Side-chain changes in a minibinder for the ATP synthase epsilon subunit

The starting design is a helical minibinder of 89 residues, and its target is the epsilon subunit of the ATP synthase F1 sector from Bacteroidota. The binder has no dependable predicted position on that target, so its residues cannot be assigned partners. All structures and binding effects described here are computed, and none has been measured.

The target sequence is: MILEIVTPEAILYRGKVKIVTLPGVKGSFQILENHAPIVSLLEKGTLSFKESESPAVFMQEHFIQEKGEYALPIEGGVVEQKDNRIIVLAQ

The starting binder sequence is: SMPEEIVERAKKIIRKAYPERVADAYVAVVRMFAEKHPGEILEYYEMLAELIKKRDIRGTIKLLTLMLRKVKEKEAAEAATGGGAAANQ

Structure prediction before any mutation:
Amino acid sequence: MILEIVTPEAILYRGKVKIVTLPGVKGSFQILENHAPIVSLLEKGTLSFKESESPAVFMQEHFIQEKGEYALPIEGGVVEQKDNRIIVLAQ
Amino acid sequence: SMPEEIVERAKKIIRKAYPERVADAYVAVVRMFAEKHPGEILEYYEMLAELIKKRDIRGTIKLLTLMLRKVKEKEAAEAATGGGAAANQ
């Protein structure tokens, strides 16, 4: 599935990922392939994911990196998942 | 209806300003907000249109996040009212 992370300043990430973990209102939750379409509110917390391939866009200085697993602290935002594409509108 | 007309106007300006996947996420939030807060959609549309015109990406994301938060708060209030009606006895 394709992940795109958008902030007020830039697109921080665009690439294929295996799993995305997001800080939701009810706690941390994960999006995997073939997840039903959702639009959900994100709280302050950590967005994390495992890359599948080298990303098309990657602003590495924003991420905490460990062996193909990346984490991004966010102040909140919105996620939409549809058709194996995930877009995160992060603050 | 008026809320639906405003959603279509918002969809047009958003799709003109942003790539399709970003625009789709923004339009989804606007549509949800119009459904849950139909009396407020015109005011929020006007704020959103101004932010897009100014190319204020940060302000746009903040406004959309606020709109979605208001949707989720109303959904929670509606669920509680359904359960709360039973508990009122």

Each round makes one or two changes to the binder and compares the result with the running best, which at the outset is the starting design.

Round 1 makes K72H in helix 4, replacing a lysine of unknown contacts with a shorter, mostly neutral ring. The change is predicted to be harmless but brings no gain, and it is not kept. The binder's placement stays uncertain, so H72 has no identifiable partner either.

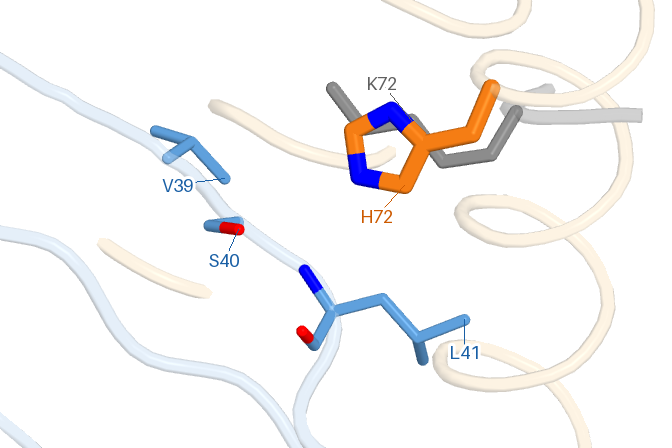
K72H is shown with the old side chain in gray, the new one in orange, and target residues V39, S40 and L41 in blue. Each close-up shows one of several predicted models, with close polar atoms joined by dashes; only those that persist from model to model count as bonds in the text.

Round 2 pairs R58I with K62S, removing two positive charges from helix 4, neither with an assigned partner. Predicted affinity is lower. No reliable interface emerges, and although the lost charge may matter, the two changes cannot be judged separately.

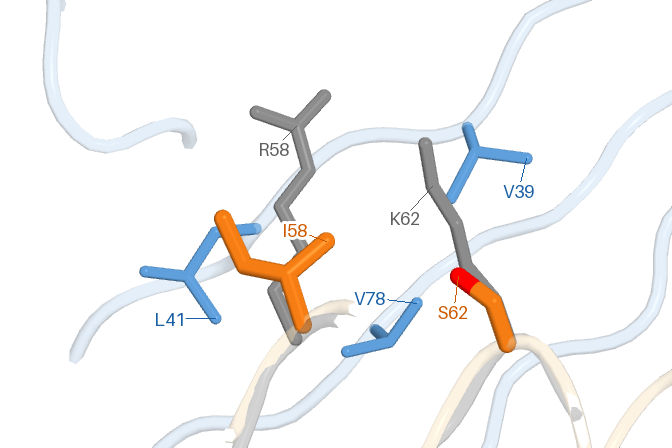
R58I and K62S appear with target V39, L41 and V78, the old binder superimposed on the new pose.

Round 3 changes the same K62 alone, putting in an aromatic ring with K62Y. The variant is predicted to bind more weakly. Here the cost belongs to position 62, though there are no trustworthy contacts to explain it.

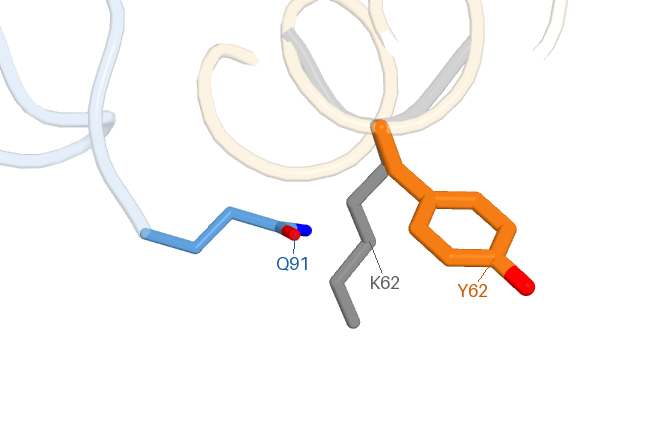
K62Y is drawn with target Q91.

Round 4 moves to helix 2, where V29I adds one carbon to a branched side chain with no established target contact. This is predicted to be harmful. Even a conservative change can disturb packing, but with the pose unresolved that is only a possibility.

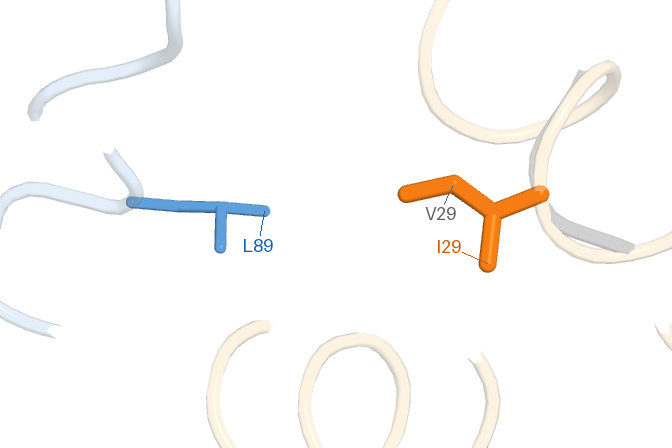
V29I is shown with target L89, the old binder overlaid on the new pose.

Round 5 tries I57M in helix 4, exchanging a branched residue of uncertain surroundings for a more flexible hydrophobic one. Predicted affinity is about the same, and the starting design remains the running best. M57 does rest against P8, in a loop of the target, which suggests that this contact alone is not enough to improve the design.

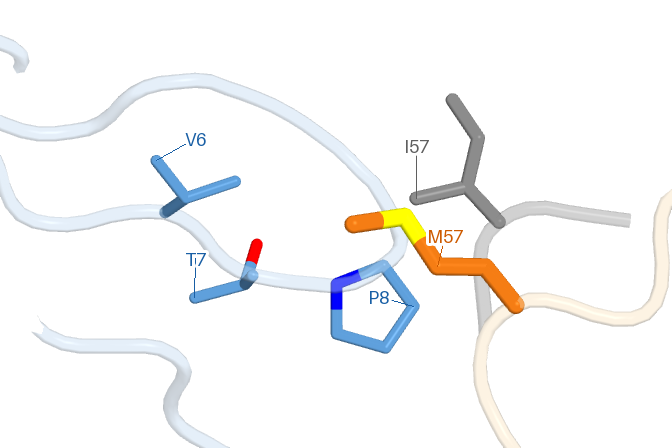
I57M appears with target V6, T7 and P8.

Round 6 combines R21K and D24T in helix 2, keeping a positive charge and removing a negative one where no partners are known. Together they are predicted to weaken binding. The variant has no settled pose from which to read a cause.

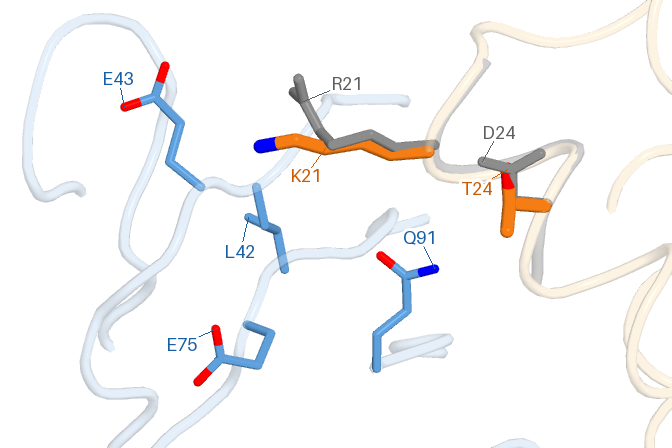
R21K and D24T are drawn with target L42, E43, E75 and Q91, the old binder fitted onto the new pose.

Round 7 reverses the charge of that same aspartate with D24K. Predicted affinity falls, and the contacts remain undefined. Both variants lacking D24 fare worse, so its negative charge may be useful, perhaps within the binder itself.

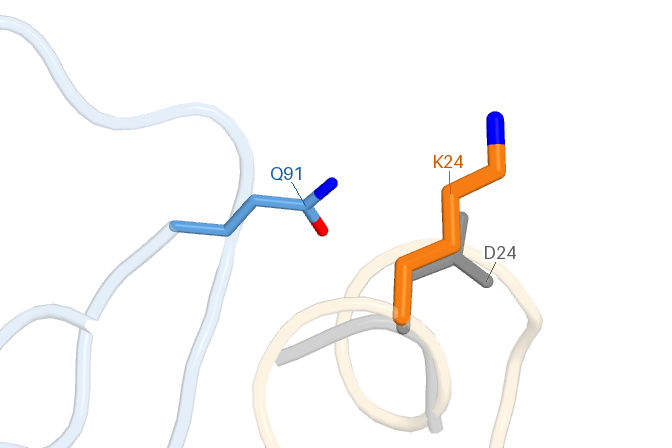
D24K is shown with target Q91, the old binder superimposed on the new pose.

Round 8 makes R58P and L68K, at two helix 4 positions whose starting contacts are unknown. The pair is predicted to be harmful, and it yields no dependable interface. Proline can strain a helix and lysine puts a charge where a hydrophobic group was, so either could be responsible.

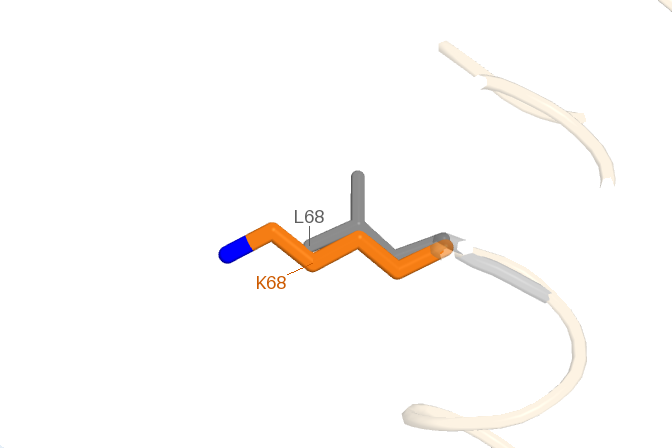
L68K is shown with the old binder overlaid on the new pose and no target residue near enough to draw.

Round 9 returns to that leucine with L68F, which keeps the position hydrophobic but enlarges it. The design is predicted to bind more weakly, again without a clear placement. Taken with the previous round, this may mean that position 68 prefers a moderately sized aliphatic side chain.

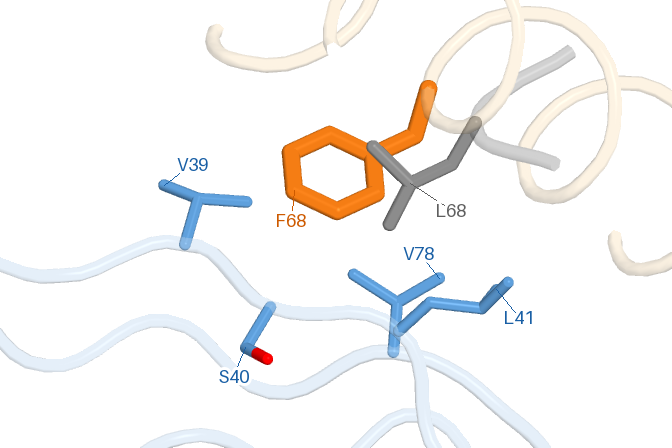
L68F appears with target V39, S40, L41 and V78.

Round 10 makes T65V in helix 4, swapping a hydroxyl with no assigned partner for a methyl group. Predicted affinity is essentially unchanged, so threonine stays. The similar shapes of the two residues may explain the tolerance, although the pose is too uncertain to confirm it.

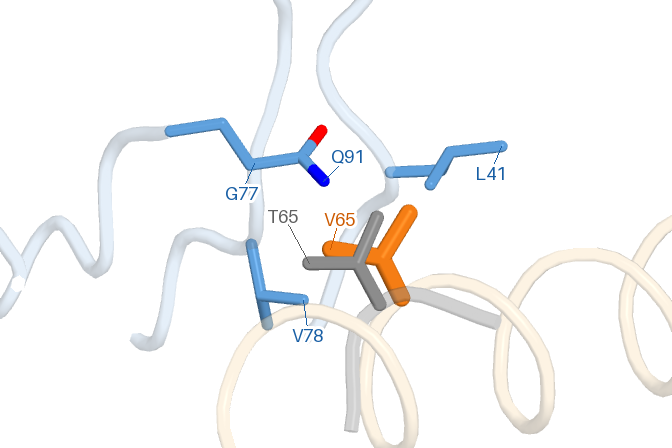
T65V is drawn with target L41, G77, V78 and Q91.

Round 11 adds a lysine to helix 2 and takes one from helix 4, through A25K and K62S. Neither old residue has defined contacts. The combination is predicted to be harmful. Its interface is unresolved, and since K62S has not been tried alone, the loss cannot be assigned to either change.

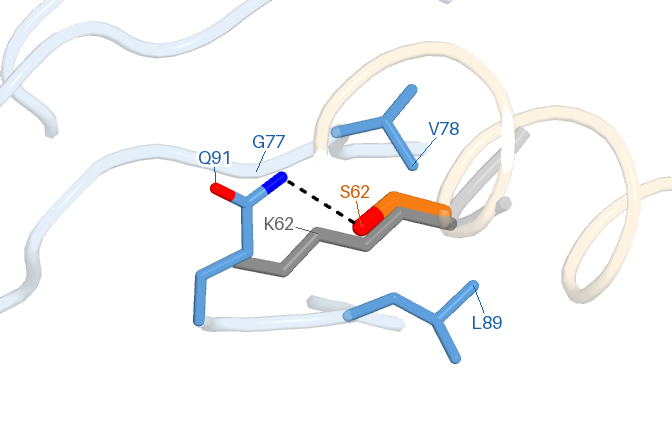
K62S is shown with target G77, V78, L89 and Q91, the old binder fitted onto the new pose.

Round 12 introduces two large aromatics, M32Y in helix 2 and K72W in helix 4, in place of flexible chains with undetermined partners. Predicted affinity is lower. The rigid rings may be harder to accommodate, but no reliable contacts support that guess.

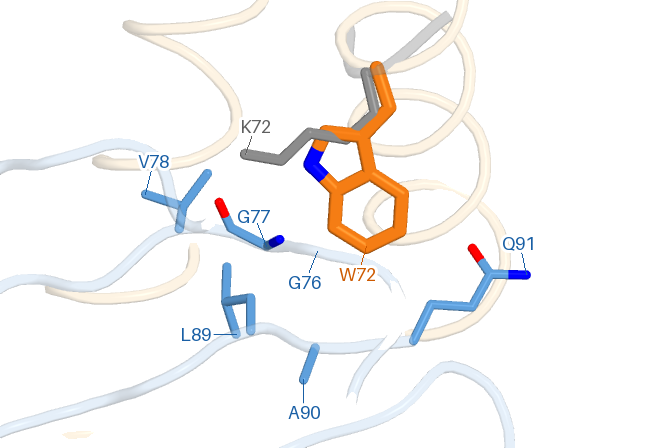
K72W appears with target G76, G77, V78, L89, A90 and Q91, the old binder overlaid on the new pose.

Round 13 joins R21K in helix 2 to K72N in helix 4, shortening two basic residues of unknown contacts and neutralizing the second. Weaker binding is predicted, with no firm pose. Both pairs containing R21K lose ground, which hints at a preference for arginine without isolating it.

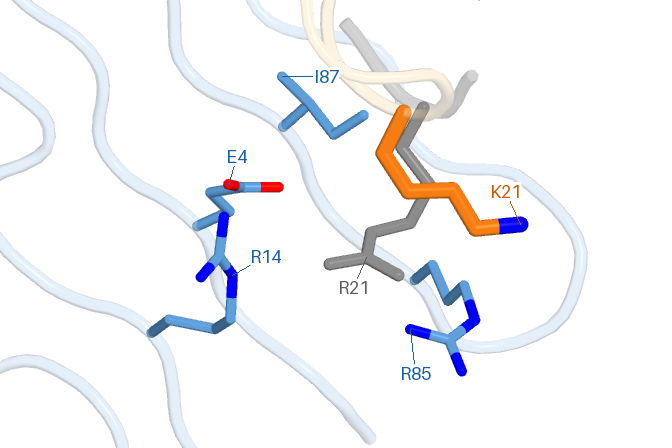
R21K is drawn with target E4, R14, R85 and I87.

Round 14 makes R21Q and T65S, removing a charge from helix 2 and a methyl group from helix 4, where the starting contacts are likewise undefined. These changes are predicted to be harmful, and the uncertain placement offers no explanation. The running best is still the starting design.

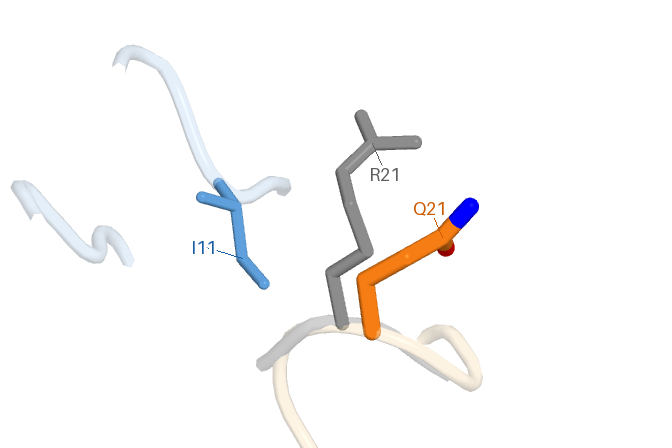
R21Q is shown with target I11, the old binder superimposed on the new pose.

Round 15 makes I57R and I61L, replacing two isoleucines one turn apart in helix 4, neither with a known partner. The variant is predicted to bind far more tightly and becomes the running best, carrying both changes forward.

The binder now has a defined position. R57 lies against target P8, while L61 nestles against that proline and the target's strand residues L89 and Q91. Leucine generally suits a helix better than isoleucine does, and its branch sits farther from the backbone, which may help it fit this patch. Arginine can offer proline a hydrocarbon stem while leaving its charged tip in water. M57 also reached target P8 without a gain, so that contact alone is unlikely to be the explanation. Neither change has been made separately, and the credit belongs to the pair.

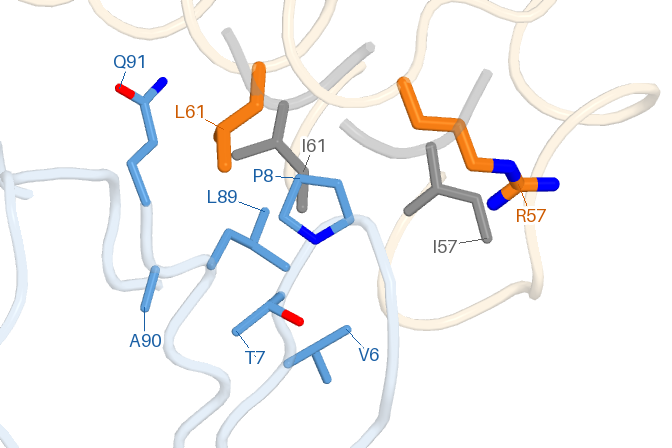
I57R and I61L appear with target V6, T7, P8, L89, A90 and Q91.

Round 16 makes K62H in helix 4, where the lysine only grazes target Q91. Predicted affinity is lower than that of the running best, and K62 is retained. H62 makes the same marginal contact, but other residues shift. Binder R21 gains a salt bridge to target E80, meets target I87 and escapes the like charge of target R85, while binder T65 loses its packing against target G77. These mixed effects do not clearly explain the result. Every variant that replaces K62 fares worse, so its positive charge or its suitability for a helix may matter more than its direct contact.

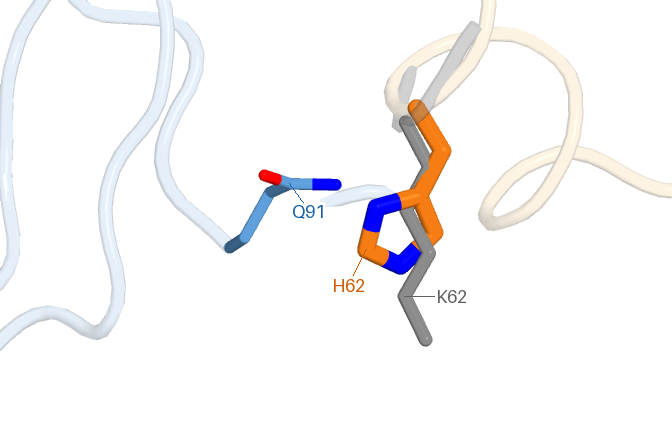
K62H is drawn with target Q91.

Round 17 makes L64I in helix 4, moving the branch point of a leucine that has no lasting contact with the target. The change is predicted to be helpful and joins the running best. I64 just brushes target V78, which seems too little to account for the gain alone. The new shape may also adjust how the binder packs beside the interface.

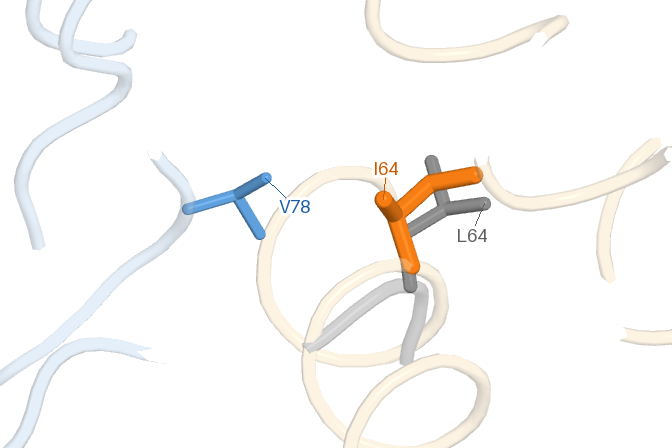
L64I is shown with target V78.

The best design overall carries I57R, I61L and L64I. It has a confidently modelled interface and is predicted to bind far more tightly than the starting design.

Its sequence is: SMPEEIVERAKKIIRKAYPERVADAYVAVVRMFAEKHPGEILEYYEMLAELIKKRDRRGTLKLITLMLRKVKEKEAAEAATGGGAAANQ

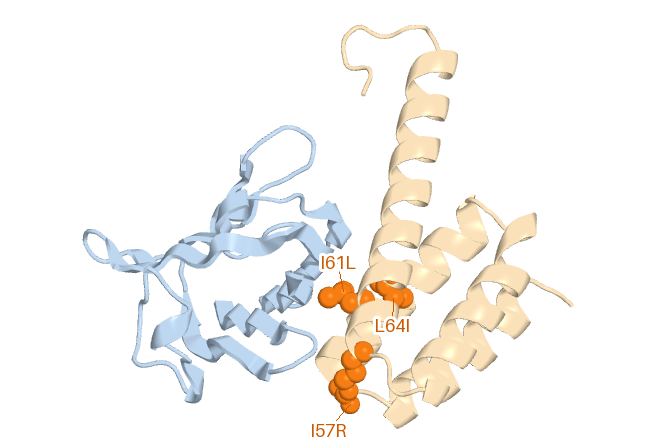
The whole final complex is shown with the target in pale blue, the binder in pale orange, and the side chains that differ from the start as orange spheres.

Against this target, the predictions favor two helices laying hydrophobic side chains across a surface made mostly of strands. On helix 4, L61 covers target P8, L89 and Q91, and L68 covers target V39, S40, L41 and V78. Between them, T65 sits against target G77 and hydrogen bonds to target Q91. Helix 2 supplies V22 against target V6 and L89, Y26 against target L89, M32 against target V39, and the small A25 against target E80.

Around this core, the modelled interface uses long, positively charged side chains. Binder R21, R58 and R69 form salt bridges with target E4, E9 and E43, respectively. R57 and R58 also lean on target P8, R69 lies against target L41, and K72 hydrogen bonds to the backbone of target V39.

The clearest predicted preferences are for arginine at binder position 57 together with leucine at 61, for isoleucine at 64, and for keeping lysine at 62. The predictions also argue against an aromatic ring at 68, isoleucine at 29 and a charge reversal at 24. They suggest keeping the arginines at 21 and 58 as well, though these were replaced only alongside other changes. The cautions at those five positions come from a binder with no settled pose, so they are less certain guides to the final interface.